# Side-chain changes in an antibody Fv directed at ApaG

The target was ApaG, a protein associated with Co2+ and Mg2+ efflux: MVQQVTNGIKISAKSTYNGILQQNNQLYYSFNYYISIENESQDTVKLTRRFWTIYDSLSNIDFVEGEGVVGQTPILRPKDQYTYRSNCFLSSTFGAMKGFYKMIDIHTQEEFLVAIPTFQLTTTPSLN

The starting binder was an antibody Fv: VH: QVQLVQSGAEVKKPGSSVKVSCKASGGSFSSATIHWVRQAPGQGLEWIGRILVINDYTNYNQKFKGRATITADKSTSTAYMELSSLRSEDTAVYYCARDKKGSVGALNYWGQGTLVTVSS VL: QIQLTQSPSSLSASVGDRVTITCSASSSVLFLYWYQQKPGKAPKAWIYYERPADSGVPSRFSGSGSGTDYTLTISSLQPEDFATYYCQQTLKKTWTFGGGTKVEIK

Structure prediction before any mutation:
Amino acid sequence: MVQQVTNGIKISAKSTYNGILQQNNQLYYSFNYYISIENESQDTVKLTRRFWTIYDSLSNIDFVEGEGVVGQTPILRPKDQYTYRSNCFLSSTFGAMKGFYKMIDIHTQEEFLVAIPTFQLTTTPSLN
Amino acid sequence: QVQLVQSGAEVKKPGSSVKVSCKASGGSFSSATIHWVRQAPGQGLEWIGRILVINDYTNYNQKFKGRATITADKSTSTAYMELSSLRSEDTAVYYCARDKKGSVGALNYWGQGTLVTVSS
Amino acid sequence: QIQLTQSPSSLSASVGDRVTITCSASSSVLFLYWYQQKPGKAPKAWIYYERPADSGVPSRFSGSGSGTDYTLTISSLQPEDFATYYCQQTLKKTWTFGGGTKVEIK
């Protein structure tokens, strides 16, 4: 599990391997990732967009963006925590994810970015 | 598609003021952040300041120490930058720029620039 | 207050060369932006935090870095890449540009 703090917003990330998926004669390696977002600031903030950079050791870098996370745009008051799970498919057994969230301060309407720390996607146990 | 159209070139005397306009179209002006950036001949980019149109919140580069004033008129979708007490070193191309939906901190769309010449 | 130092200030390279431009910050930053400016034209947003600003940015351009040191790389220089490149950061509600790197084709 990795952590990073940006503007008082703590992001924690970890992943687990979830097995092989075959689709259209193509093998994919499935990974679950778990994100925890904790507001350690004194401001009330809303997560509005996500931005991912996905590294696959046998493929080009992929960029993904969209509104919210898992269909939601959570609002976090001071000391609030929001946790979600999602998944990612790789064409290889090794890769990584990193990115950032776009957030807005509800009171001032100021927008800011929050970094998501790089975490590995691997089929091998962490102690190999 | 977002477009920013600026007012025409101006020639000014030292000690005077200039007010450059930036008319926006294509996109929501009320939710935009409008920036002003200048570039002296043969030189780099210099940020002047910005305005959050939704609430008129402004931030300025300290170098301009109260000489720059940035405003916005939602009814005409037009931003303005006024620079007072002009000096010859204020001769530059003045750009307005705005953010793109889905980004923060980037200057995605730029006006064509307005040349302001300050000469005695 | 954060200052950005670009290196080199200018360079000359041949078509097909790999070109690397650096941007060094006076203190750590999290997000860095790159702009391309051709003579007589407004700058264009080019690379944000290692990703292209839009689909029109050729894949030969990439950004990398963290903390105080960032790079823009052109993997195979093309004639249309003749331009000046600026880095920019926004921390503490201040937008700061680097001094620029002029790229000329031999």
């Amino acid at each position: 599990m990795v952590q990073q703090v940006t503007n008082g917003i703590k992001i924690s990330a970890k992943s687990t391997y979830n097995g092989i998926l075959q689709q259209n004669n193509q093998l994919y390696y499935s990974f679950n990732y778990y994100i925890s977002i904790e507001n350690e600031s004194q401001d009330t903030v809303k997560l509005t967009r996500r931005f991912w950079t996905i590294y696959d050791s046998l493929s080009n870098i992929d960029f993904v963006e969209g509104e919210g996370v898992v269909g939601q745009t959570p609002i976090l008051r001071p000391k609030d925590q929001y946790t979600y799970r999602s998944n990612c498919f790789l064409s290889s057994t090794f890769g990584a994810m990193k990115g950032f969230y776009k957030m807005i301060d509800i009171h001032t309407q100021e927008e800011f970015l929050v970094a998501i720390p790089t975490f590995q996607l691997t089929t091998t146990p962490s102690l190999n | 598609q977002v477009q920013l159209v600026q007012s025409g070139a101006e020639v000014k005397k030292p000690g005077s003021s200039v007010k450059v306009s930036c008319k926006a179209s294509g996109g929501s002006f009320s939710s935009a952040t409008i920036h002003w950036v200048r570039q002296a001949p043969g030189q780099g980019l210099e940020w002047i300041g910005r305005i959050l149109v939704i609430n008129d919140y402004t931030n300025y580069n300290q170098k301009f120490k109260g000489r720059a004033t940035i405003t916005a008129d939602k009814s005409t979708s037009t931003a303005y930058m006024e620079l007072s007490s002009l000096r010859s070193e204020d001769t530059a191309v003045y750009y307005c720029a705005r953010d793109k939906k889905g980004s923060v901190g980037a200057l995605n769309y730029w006006g064509q620039g307005t040349l302001v010449t300050v000469s005695s | 207050q954060i200052q950005l130092t670009q290196s080199p200030s200018s360079l000359s390279a041949s078509v097909g060369d790999r070109v690397t431009i650096t941007c060094s910050a006076s203190s750590s930053v999290l997000f860095l932006y790159w702009y391309q400016q051709k003579p007589g034209k407004a700058p264009k947003a080019w690379i944000y935090y290692e990703r292209p600003a839009d689909s029109g940015v050729p894949s030969r351009f990439s950004g990398s870095g963290s903390g105080t040191d960032y790079t823009l790389t052109i993997s195979s220089l093309q004639p249309e890449d003749f331009a000046t490149y600026y880095c920019q950061q926004t921390l503490k509600k201040t937008w700061t540009f680097g001094g620029g790197t002029k790229v000329e084709i031999k």

Binder residues carry the prefix H: (heavy chain) or L: (light chain), target residues have none, and numbering is sequential along each chain. All structures and outcomes here were computed, not measured.

The site lay mainly on the target's β-strands. The light chain covered a hydrophobic patch formed by Phe100, Leu113 and Ala115, while CDR-H2 lay along Thr108, Gln109 and Glu110. Each variant was compared with the parent sequence, meaning the best design up to that point.

## Variant 1: threonine in place of H:Ser103, lysine in place of L:Tyr49

With these changes, the complex was predicted to form less readily. L:Tyr49 had rested against Phe100 and Leu113, whereas H:Ser103 had only grazed Lys102 and Glu111. The variant could not be placed reliably on the target. Putting a charge against the hydrophobic patch was a plausible cost, but neither change was tested alone.

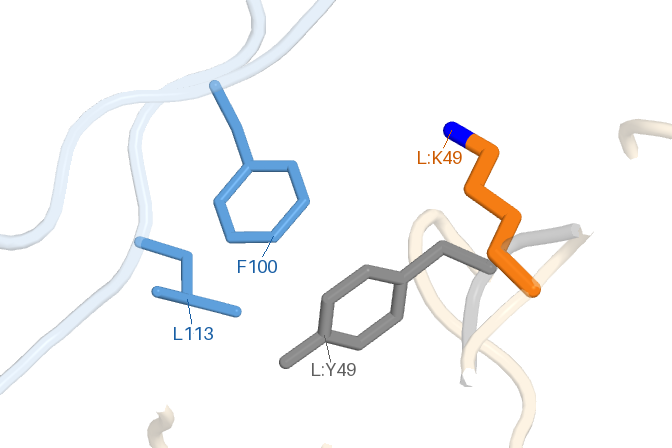
Lysine (orange) in place of L:Tyr49 (gray), with target residues Phe100 and Leu113 in blue. Throughout, dashed lines are the polar contacts of just the one model drawn; only those that persist from model to model count as bonds in the text.

## Variant 2: glutamine in place of H:Gly102, leucine in place of L:Glu50

So changed, the Fv was expected to bind about as strongly, and the parent sequence was retained. L:Glu50 had formed a hydrogen bond with Tyr55 and a salt bridge with Lys98; leucine merely leaned on Lys98. Glutamine settled against Arg49, which glycine had hardly reached. Elsewhere, H:Lys101 gained a backbone hydrogen bond to Lys102, and L:Tyr49 left Leu113. Gains and losses may have cancelled.

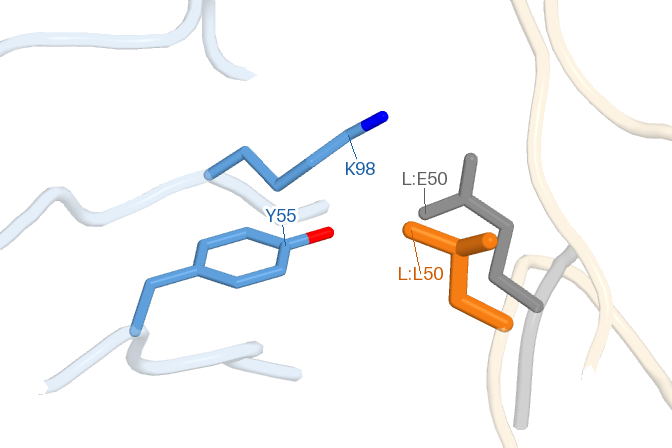
Leucine in place of L:Glu50, beside Tyr55 and Lys98.

## Variant 3: asparagine in place of H:Gly102

Against the parent sequence, this change left predicted binding about the same, and it was not kept. Like glutamine, asparagine lay against Arg49. H:Val104 moved from Lys102 and Glu111 to Phe51, and L:Tyr49 again lost Leu113, suggesting an interface rearranged without net benefit.

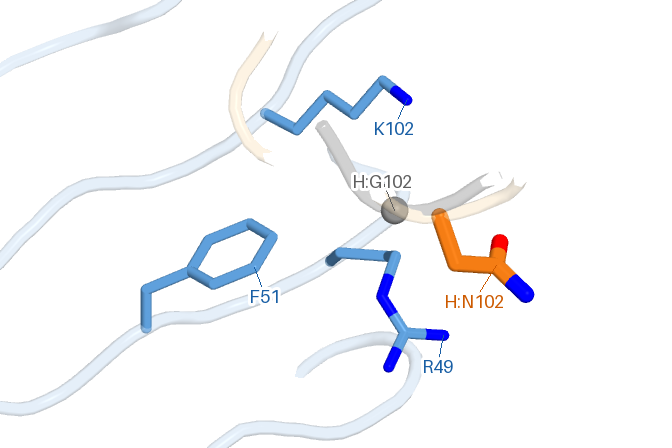
Asparagine in place of H:Gly102, with Arg49, Phe51 and Lys102.

## Variant 4: tryptophan in place of L:Tyr49

The prediction placed this variant below the parent sequence. Tyrosine had contacted Phe100 and Leu113, but no dependable geometry emerged for tryptophan. Aromatic character alone seemed insufficient, perhaps because the larger ring system did not fit. Taken with the lysine variant, this suggested a preference for an uncharged ring of tyrosine's size.

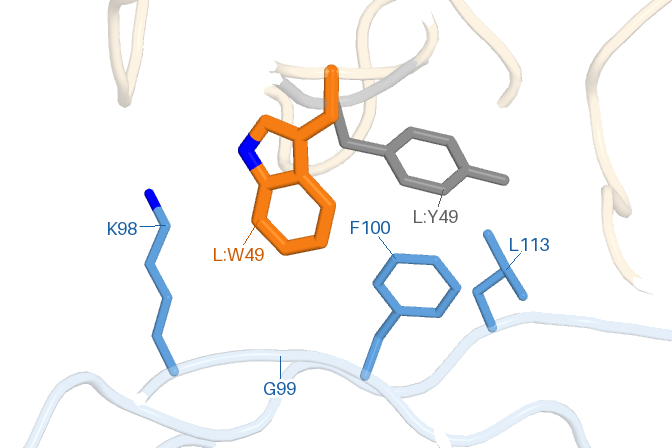
Tryptophan in place of L:Tyr49, with Lys98, Gly99, Phe100 and Leu113.

## Variant 5: phenylalanine in place of L:Arg51

This change seemed to hurt predicted binding. Arginine had lain against Phe63 and Phe100, and the modelled complex became uncertain without it. Although phenylalanine might appear suited to such neighbours, arginine can also stack on aromatic rings, and its reach, flexibility or charge may have mattered.

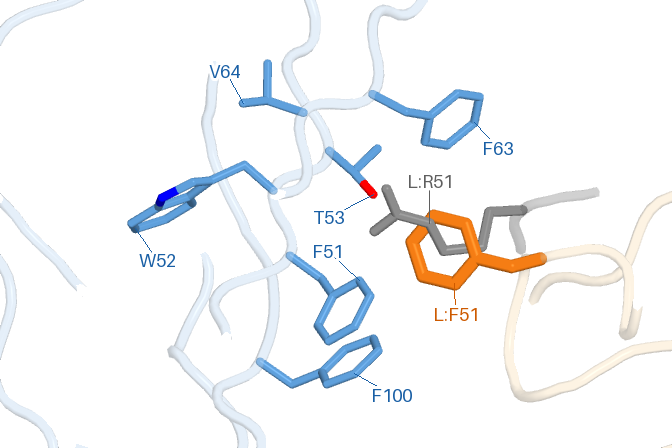
Phenylalanine in place of L:Arg51, with target residues including Phe51, Phe63 and Phe100.

## Variant 6: tyrosine in place of H:Val104, phenylalanine in place of L:Glu50

Upon these changes, the modelled complex formed less readily. H:Val104 had fitted among Lys102, Glu111 and Leu113, and L:Glu50 had bonded to Tyr55 and Lys98. Neither new ring could be located with confidence. Crowding and lost polar bonds were both possible causes, and their effects could not be separated.

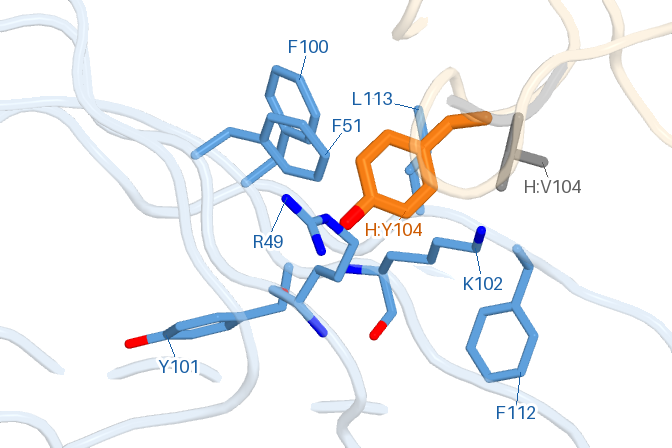
Tyrosine in place of H:Val104, laid onto the parent's pose, with target residues including Phe51, Lys102 and Leu113.

## Variant 7: leucine in place of L:Phe31

With leucine here, the Fv was expected to bind less strongly. The phenyl ring had spanned Phe100, Leu113 and Ala115. Leucine preserved hydrophobicity, so its branched shape may have been the difficulty, although the variant gave no trustworthy structure in which to check this.

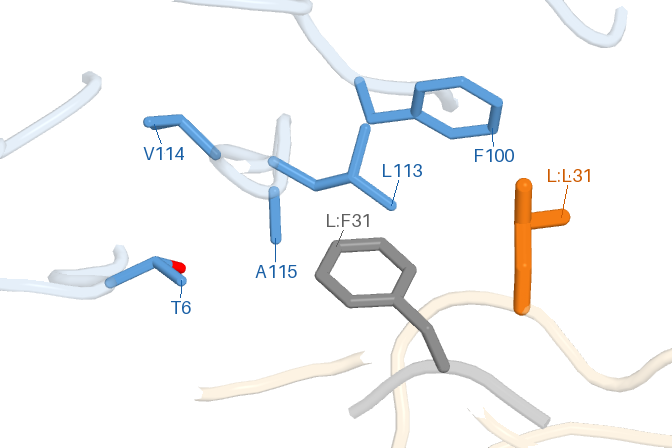
Leucine in place of L:Phe31, with Thr6, Phe100, Leu113, Val114 and Ala115.

## Variant 8: tyrosine in place of H:Leu52, leucine in place of L:Phe31

Relative to the parent sequence, this pair was predicted to make a poorer binder. H:Leu52 had touched Glu110 and L:Phe31 the hydrophobic patch; where their replacements sat remained unclear. Since the light-chain change had been unfavourable alone, the result said little about tyrosine.

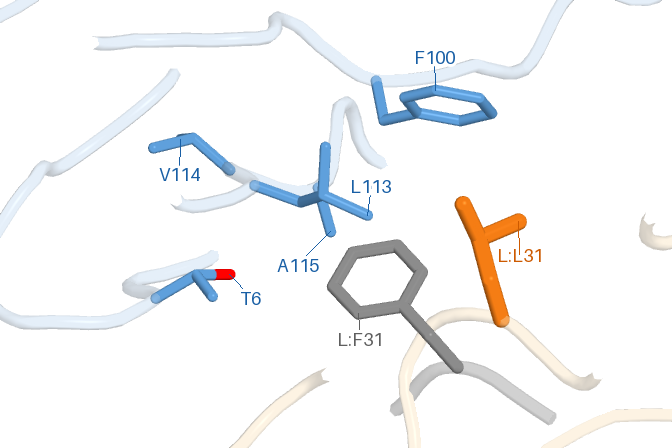
Leucine in place of L:Phe31 in the double variant, with target residues including Phe100, Leu113 and Ala115.

## Variant 9: isoleucine in place of H:Leu52, valine in place of L:Leu30

The computed comparison favoured this variant, which became the parent sequence. H:Ile52 kept leucine's contact with Glu110 and added Gln109, while L:Val30 met Ala115 where leucine had met Thr6. H:Arg50 gained packing against Glu110, H:Tyr57 reached Thr108, and H:Ser103 made a backbone hydrogen bond to Lys102, though H:Val104 lost Glu111. The β-branched side chains may have seated the loops better, but neither could be credited individually.

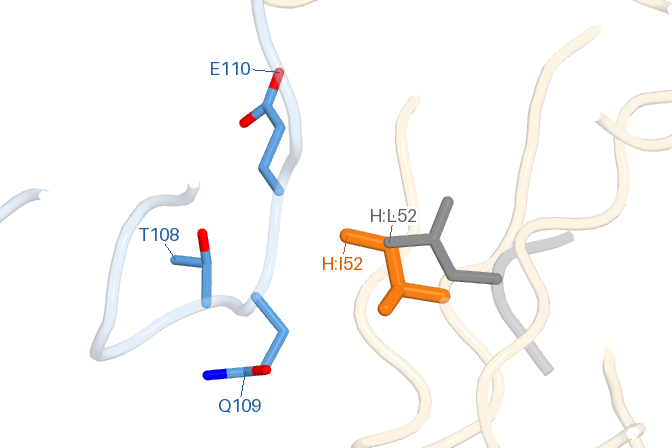
Isoleucine in place of H:Leu52, beside Thr108, Gln109 and Glu110.

## Variant 10: glutamine in place of L:Lys93

This change appeared to weaken modelled binding and was dropped. Glutamine preserved the backbone hydrogen bond to Glu110 but lost lysine's packing against that residue. A long, positive side chain probably suited this acidic part of the target better than a neutral amide.

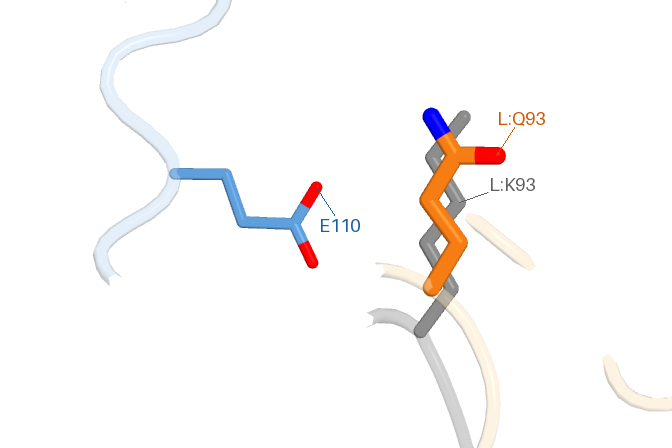
Glutamine in place of L:Lys93, beside Glu110.

## Variant 11: serine in place of L:Val30

After this change, the complex was predicted to form about as readily, and valine stayed. Serine exchanged contact with Ala115 for a hydrogen bond to Thr6. H:Val104 shifted from Phe51 and Phe100 to Glu111 and Phe112, and H:Ser103 lost its backbone bond to Lys102. The rim of the patch apparently accommodated a small residue of either polarity.

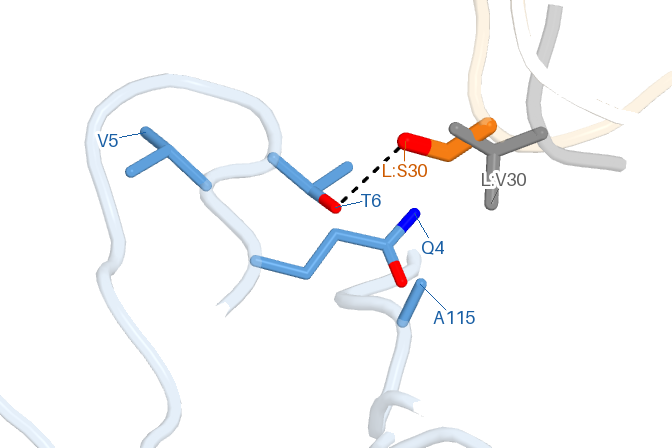
Serine in place of L:Val30, with Gln4, Val5, Thr6 and Ala115.

## Variant 12: serine in place of H:Gly102

Carrying this serine, the Fv was expected to bind about as strongly, so the change was set aside. In the current parent, glycine made a backbone hydrogen bond to Arg49; serine only brushed Phe51, Glu65 and Lys102. H:Lys101 gained a backbone bond to Lys102, while L:Lys92 lost its salt bridge to Asp105 and its contacts with Glu110 and Phe112. The contacts did not explain why these losses cost so little.

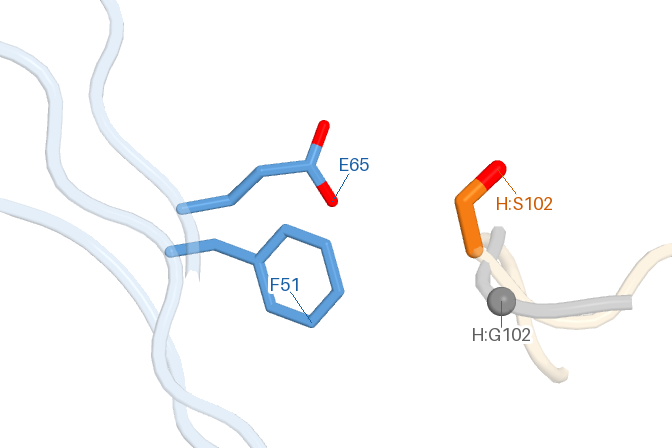
Serine in place of H:Gly102, with the parent laid onto the new pose, near Phe51 and Glu65.

## Variant 13: asparagine in place of H:Gly102, threonine in place of L:Leu91

Against the parent sequence, these changes were predicted to give a better binder, and both were carried forward. Asparagine rested on Arg49, replacing glycine's backbone bond. Neither L:Leu91 nor its replacement touched the target consistently. Nearby, however, L:Lys92 gained packing against Asp105, and L:Lys93 traded its backbone bond to Glu110 for a salt bridge. H:Tyr57 took over from H:Arg50 in packing against Glu110.

Threonine may have acted indirectly by adjusting CDR-L3. Asparagine alone had been neutral, but in an earlier parent, so the gain could be assigned only to the pair.

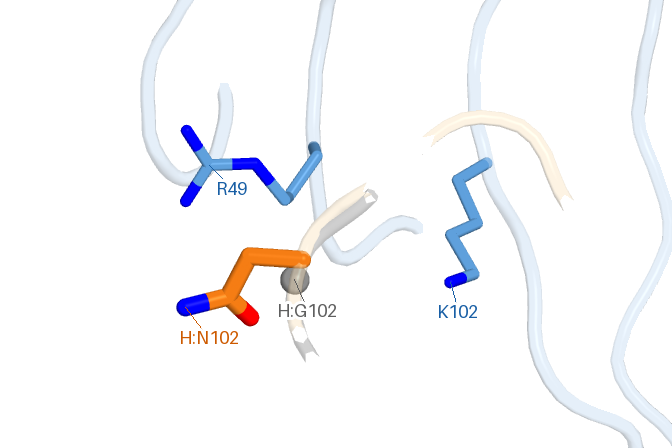
Asparagine in place of H:Gly102, with Arg49 and Lys102.

## Variant 14: alanine in place of L:Phe31

The prediction ranked this variant above the parent sequence, and alanine was kept. Phenylalanine had covered Phe100, Leu113, Val114 and Ala115, whereas alanine touched only Phe100. However, L:Val30 now reached Phe100 and Leu113, and L:Arg51 formed a salt bridge with Glu65, although H:Val104 lost Phe100.

Removing the ring probably let neighbouring residues settle onto the target. Leucine, unfavourable here earlier, may have sacrificed the ring's fit without freeing enough room. It had also been tested before L:Val30 was present, so context may have contributed.

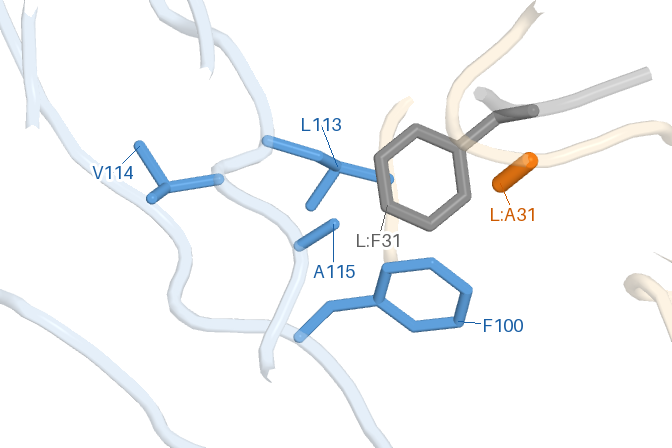
Alanine in place of L:Phe31, with Phe100, Leu113, Val114 and Ala115.

## The resulting design and the target's preferences

Variant 14 was the best design overall: VH: QVQLVQSGAEVKKPGSSVKVSCKASGGSFSSATIHWVRQAPGQGLEWIGRIIVINDYTNYNQKFKGRATITADKSTSTAYMELSSLRSEDTAVYYCARDKKNSVGALNYWGQGTLVTVSS VL: QIQLTQSPSSLSASVGDRVTITCSASSSVVALYWYQQKPGKAPKAWIYYERPADSGVPSRFSGSGSGTDYTLTISSLQPEDFATYYCQQTTKKTWTFGGGTKVEIK

It differed from the start by H:Ile52, H:Asn102, L:Val30, L:Ala31 and L:Thr91. Its predicted binding was far better than that of the starting Fv, and its interface was modelled with confidence.

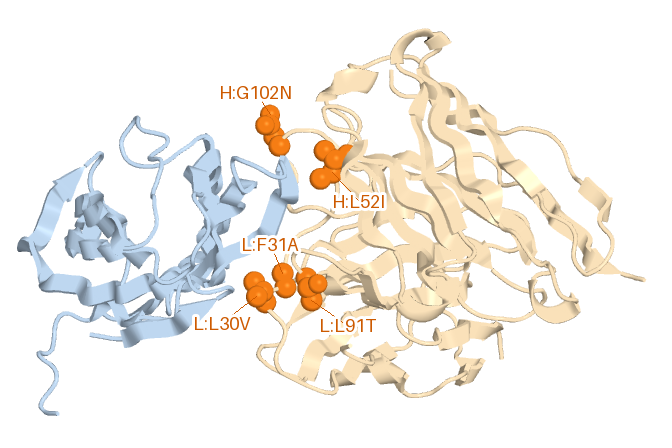
The final complex, with the target pale blue, the binder pale orange and the side chains that differ from the start as orange spheres.

Over the hydrophobic patch, the predictions favoured tyrosine at L:49, valine at H:104 and a compact pairing of L:Val30 with L:Ala31. Serine was tolerated at L:30 while L:Phe31 was still present. Along Thr108 to Glu110, the preferred design used H:Ile52, H:Ile54 and H:Tyr57 for packing and H:Asn55 for a hydrogen bond to the target's backbone. H:102 accepted glycine or several neutral polar residues.

Around the patch, the predictions favoured complementary charges: H:Arg50 and L:Lys93 with Glu110, L:Lys92 with Asp43 and Asp105, and L:Arg51 with Glu65. L:Glu50 paired with Lys98, although one double variant lost that bridge without evident cost.

The single changes to avoid, by these predictions, were tryptophan at L:49, phenylalanine at L:51, leucine at L:31 and glutamine at L:93. Lysine at L:49 and aromatic rings at H:104 and L:50 were disfavoured too, but were tested only in double variants. Overall, the modelled site preferred closely fitting side chains bordered by salt bridges to added aromatic bulk.